The starting design is a 73-residue minibinder that lays two helices against an NADPH-dependent oxidoreductase from Nocardioides daphniae. All structures and binding outcomes here are computer predictions, not measurements.

Target: MKIGYLVGSLSSISINRATFEAVRKNAPEGVEITEISIADLPLYSQDHDHDFPEVARQLKSAIEAADAVVVATPTFNDSFSGVAKNAIDWASRPWGQHSFNGKPVAVAGSSIAPHGGTPGTTAMAAVLAFGEAKVLETPST

Starting design: SEEEKKKLKKKILTNMDKQLYIILRILKELISELRKKEGKEEDEDSDEEIEEMVDKIIDSFKDPRKKIIEELQ

The binder's first helix runs from target Ile112 across a largely nonpolar surface to target Met1. Its second follows the target helix spanning Ile15 to Val23. Each variant is compared with the parent sequence, the best design so far, and its mutations carry forward only if it becomes the new parent.

Binder Asn15 grazes target Ser111, Ala113 and Pro114, binder Ile23 rests on target Thr19 and Ala108, and binder Asp43, in a loop, has no lasting contact. Do Asn15→Ala, Ile23→Val and Asp43→Asn compromise binding?

Prediction: No, they strengthen it greatly, making this the new parent. Ala15's backbone hydrogen-bonds to target Ser110, Val23 keeps target Thr19, and Asn43 stays clear. Smaller side chains may let the helix settle, though no mutation can be credited alone.

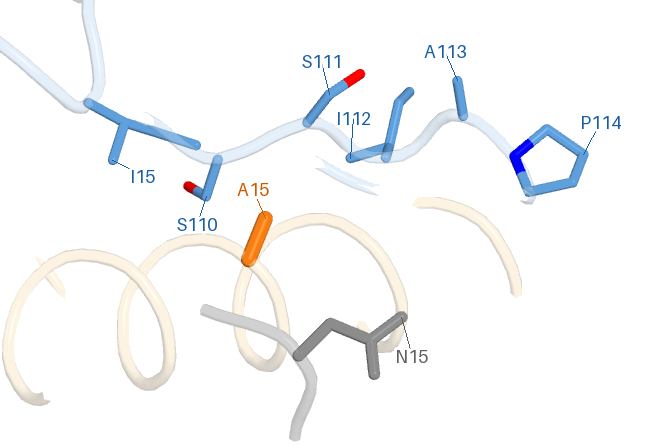
Asn15→Ala near target Ser110 to Pro114, with the old side chain gray, the new one orange and the target blue. The close-ups each come from a single predicted structure, whose polar contacts are dashed; the description keeps to bonds found in a majority of the models.

Binder Leu20, in the first helix, only brushes target Thr19. Is the interaction likely to be reinforced by Leu20→Met?

Prediction: No, it is likely to be severely undermined. Met20 packs against target Thr19, while binder Lys18 loses target Thr141. These contacts hardly explain so large a drop.

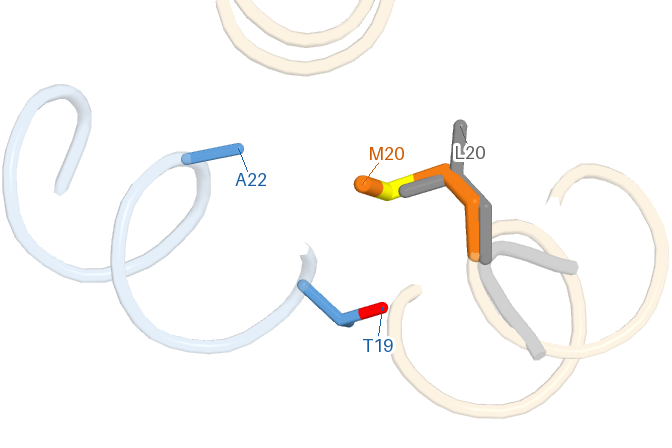
Leu20→Met beside target Thr19 and Ala22.

Binder Met16 lies on target Ile15, binder Gln19 hydrogen-bonds to target Asn16 and the Gly109 and Ser110 backbone, and binder Glu49 bonds to target Glu29's backbone. How does the Met16→Gln, Gln19→His, Glu49→Phe variant compare with the parent in affinity?

Prediction: It falls short. Gln16 keeps its contact and His19 touches more residues, but the backbone bonds from positions 19 and 49 disappear at target Ser110 and Glu29, respectively, which may outweigh the added packing.

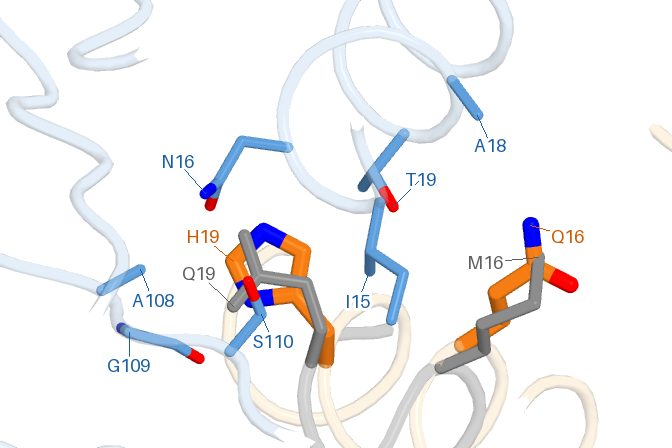
Gln19→His and Met16→Gln near target Ile15, Asn16, Gly109 and Ser110.

Binder Gln19 sits between target Asn16 and the Gly109–Ser110 loop. After Gln19→Glu alone, does the binder attach better?

Prediction: Yes, it attaches better and becomes the parent. Glu19 gives up the bond to target Gly109 but bonds to target Asn16 and to both the side chain and backbone of Ser110. A carboxylate, a strong hydrogen-bond acceptor, probably suits this cluster of donors.

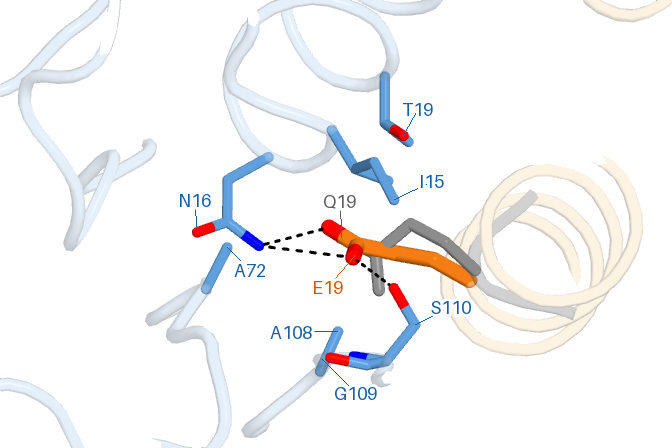
Gln19→Glu among target Asn16, Thr19, Gly109 and Ser110.

Binder Glu19 holds that network, binder Ile22 touches target Ala108 and Thr141, and binder Ile57 covers target Ala22, Val23 and Asn26. Do Glu19→Asp, Ile22→Val and Ile57→Phe improve binding?

Prediction: No, they make it much worse. Asp19 bonds to target Thr19 but no longer to the Asn16 and Ser110 side chains. Val22 scarcely reaches the target, while Phe57 keeps the same partners. Lost reach is a plausible cause.

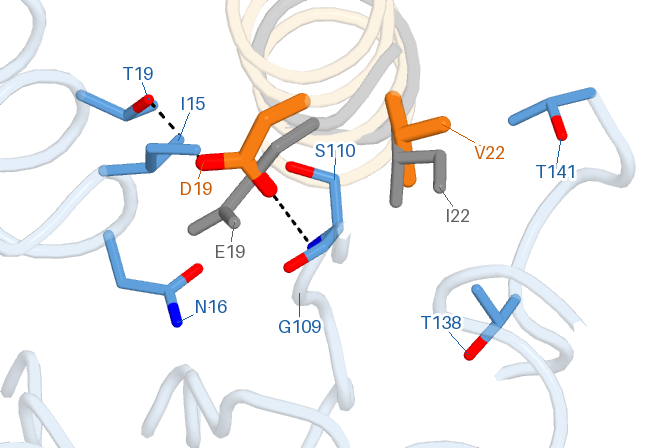
Glu19→Asp and Ile22→Val near target Asn16, Thr19, Ser110 and Thr141.

Binder Ile12 skims target Ile15 and Ile112, binder Leu34 meets target Met1 and Asp67, and binder Ile57 covers target Ala22, Val23 and Asn26. Could Ile12→Met, Leu34→Asn and Ile57→Glu weaken the interaction?

Prediction: Yes, likely by a lot. Met12 packs against target Ile112, but Asn34 retains only target Met1, and Glu57 only target Asn26. Polar groups probably fit these greasy patches poorly.

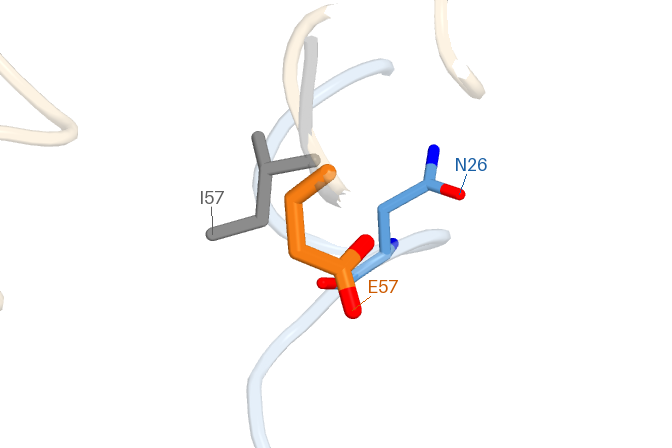
Ile57→Glu by target Asn26, with the old binder laid onto the new pose.

Binder Glu19 bonds to target Asn16 and Ser110, binder Ile26 contacts target Ala106, Ala108 and Pro139, and binder Glu49 sits on target Pro28. Do Glu19→Asn, Ile26→Val and Glu49→Gln compromise binding?

Prediction: Yes, binding suffers. Asn19 misses the bond to target Ser110's side chain, Val26 loses target Ala108, and Gln49 preserves its contacts. Either shortened side chain could be responsible.

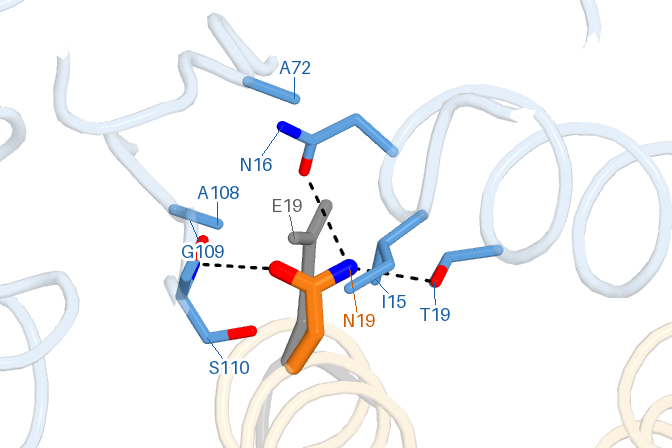
Glu19→Asn near target Asn16, Thr19 and Ser110.

Binder Val23 nestles against target Tyr5 and Thr19. Is the interaction likely to be reinforced by Val23→Tyr?

Prediction: No, it is likely to be badly undermined. The model cannot place this binder reliably, so new contacts are uncertain. The ring is probably too large for the site.

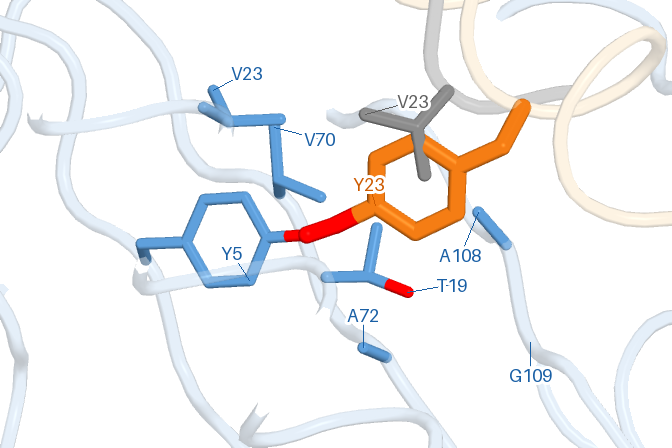
Val23→Tyr amid target Tyr5, Thr19, Val70 and Ala108.

Binder Pro64, in the second helix, touches target Ala18. How does the Pro64→Glu variant compare with the parent in affinity?

Prediction: It outperforms the parent and replaces it. Glu64 keeps target Ala18, adds Glu21 and forms a salt bridge with target Lys25, although binder Lys67 also nears that positive charge. The bridge may help, as may removing a proline from a helix.

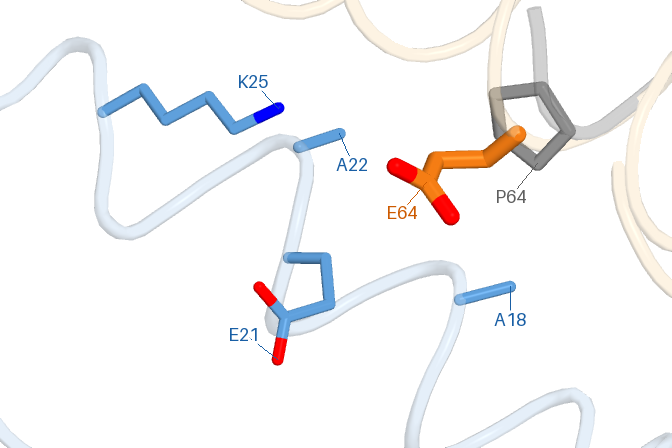
Pro64→Glu beside target Ala18, Glu21 and Lys25.

Binder Tyr21 leans on target Thr141, binder Ile31 on target Pro28 and Val31, and binder Phe61 on target Thr19 and Ala22. After Tyr21→Trp, Ile31→Ala and Phe61→Ser, does the binder attach better?

Prediction: No, it attaches far less well, and its pose shifts. Trp21 spreads over target Pro139 to Thr141, but Ala31 and Ser61 make only glancing contact. Removing two hydrophobic supports probably unseats it.

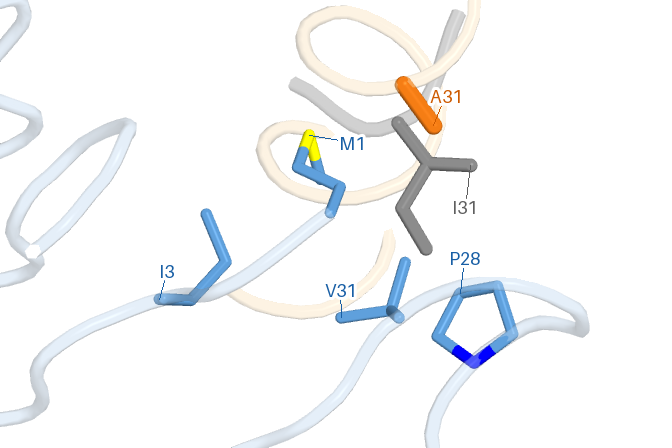
Ile31→Ala near target Met1, Pro28 and Val31.

Binder Leu20 brushes target Thr19, binder Glu29 touches target Leu136, and binder Leu34 meets target Met1 and Asp67. Do Leu20→Tyr, Glu29→Tyr and Leu34→Ile improve binding?

Prediction: No, they make it far worse. Neither tyrosine gains a partner, and Ile34 loses target Asp67. The cause is unclear, though replacing Leu20 alone was already costly.

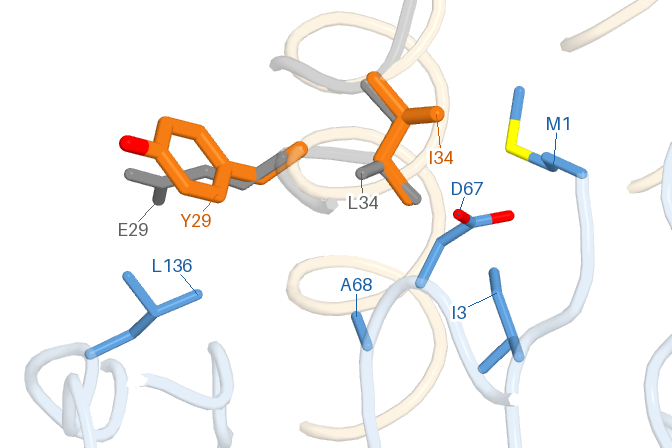
Leu34→Ile and Glu29→Tyr near target Met1, Asp67 and Leu136.

Binder Glu29 touches target Leu136, binder Arg35 rests on target Met1, and binder Ser60 sits on target Ala22 and hydrogen-bonds to target Asn26. Could Glu29→Gln, Arg35→Lys and Ser60→Phe weaken the interaction?

Prediction: Yes, likely sharply. Gln29 keeps its contact and Lys35 only grazes target Met1. Phe60 covers target Glu21, Ala22 and Lys25, but both it and binder Lys56 lack the former bonds to target Asn26. The ring may wedge the helices apart.

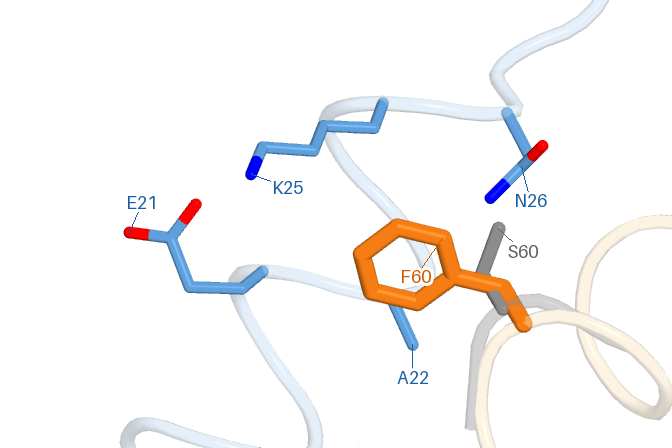
Ser60→Phe by target Glu21, Ala22, Lys25 and Asn26.

Binder Leu30 packs against target Ala68 and Leu136. Does Leu30→Met compromise binding?

Prediction: No, binding is about the same, and the parent stays. Met30 reaches further into the target's strands, adding Ile3, Val70 and Ala106 among others. Its flexibility may offset the extra packing.

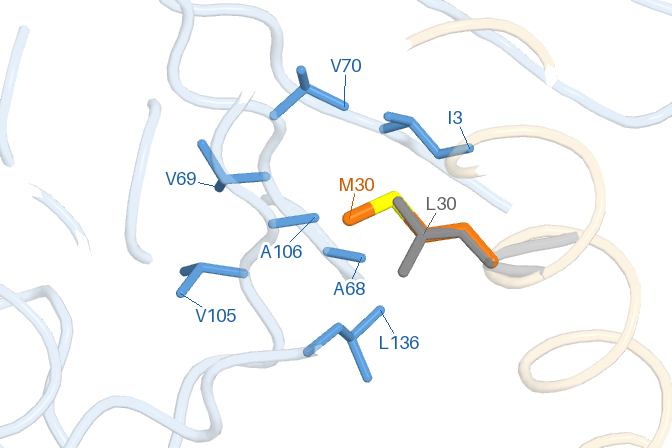
Leu30→Met among target Ile3, Ala68, Val70, Ala106 and Leu136.

Binder Ile68 lies on target Ile13 and Ala18. Is the interaction likely to be reinforced by Ile68→Met?

Prediction: No, it is likely left much as it is, so Ile68 stays. Met68 trades target Ala18 for Ile15, apparently an even exchange of nonpolar contacts.

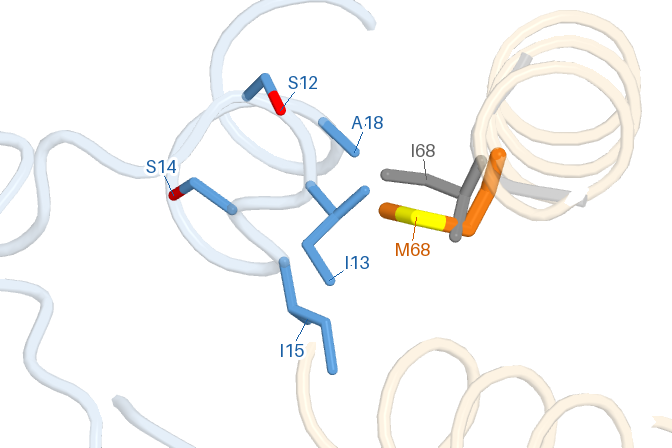
Ile68→Met near target Ile13, Ile15 and Ala18.

Binder Ile31 covers target Pro28 and Val31, binder Glu38 skims target Met1, and binder Leu72 touches target Ile13. How does the Ile31→Val, Glu38→Trp, Leu72→Gln variant compare with the parent in affinity?

Prediction: It falls far short. Trp38 reaches target Asp67, but Val31 and Gln72 keep only faint contacts, and binder Glu71 loses its bond to target Ser12. Both ends of the interface may loosen.

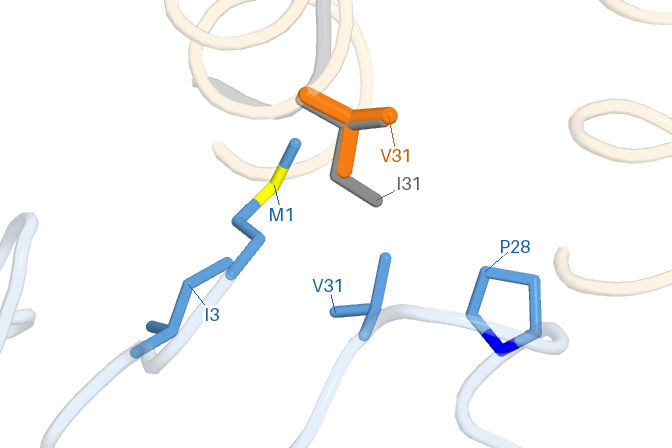
Ile31→Val near target Ile3, Pro28 and Val31.

Binder Ile69, in the second helix, has no persistent target contact. After Ile69→Met, does the binder attach better?

Prediction: No, it attaches about as before, and the parent stays. Met69 also remains off the interface, which probably explains the indifference.

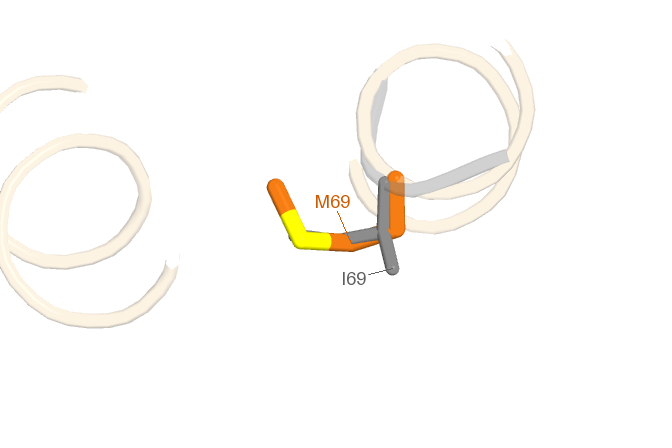
Ile69→Met, with no target residue close enough to draw.

The best design overall carries Asn15→Ala, Ile23→Val, Asp43→Asn, Gln19→Glu and Pro64→Glu. It is predicted to bind far better than the start, with a confidently modelled interface.

Final design: SEEEKKKLKKKILTAMDKELYIVLRILKELISELRKKEGKEENEDSDEEIEEMVDKIIDSFKDERKKIIEELQ

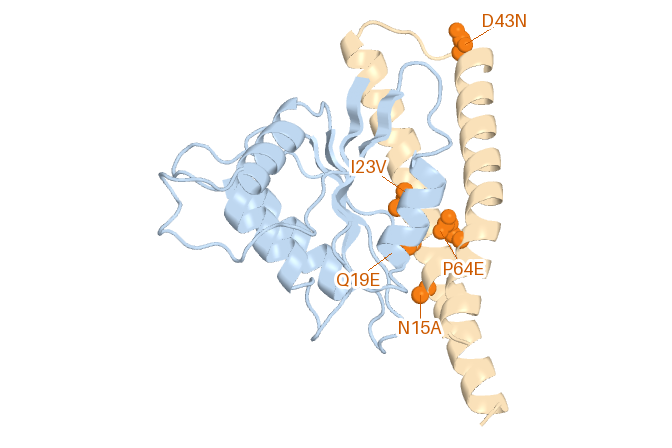
The final complex, with the target pale blue, the binder pale orange and the changed side chains as orange spheres.

Against this target, the predictions favor glutamate at binder position 19, reaching target Asn16 and Ser110, and at 64, beside target Lys25. They favor a small side chain at binder 23 and leucine at 20, while binder 30 and 68 tolerate methionine.

Evidence from combined mutations, which is less certain, favors alanine at binder 15, full-sized hydrophobic side chains at 22, 26, 31, 34, 57, 61 and 72, and serine at 60, bonding to target Asn26. The changes to avoid appear to be bulky rings at binder 23 or 60, a shorter side chain at 19, and small or polar replacements in the hydrophobic core. Extra contacts alone do not ensure better predicted binding.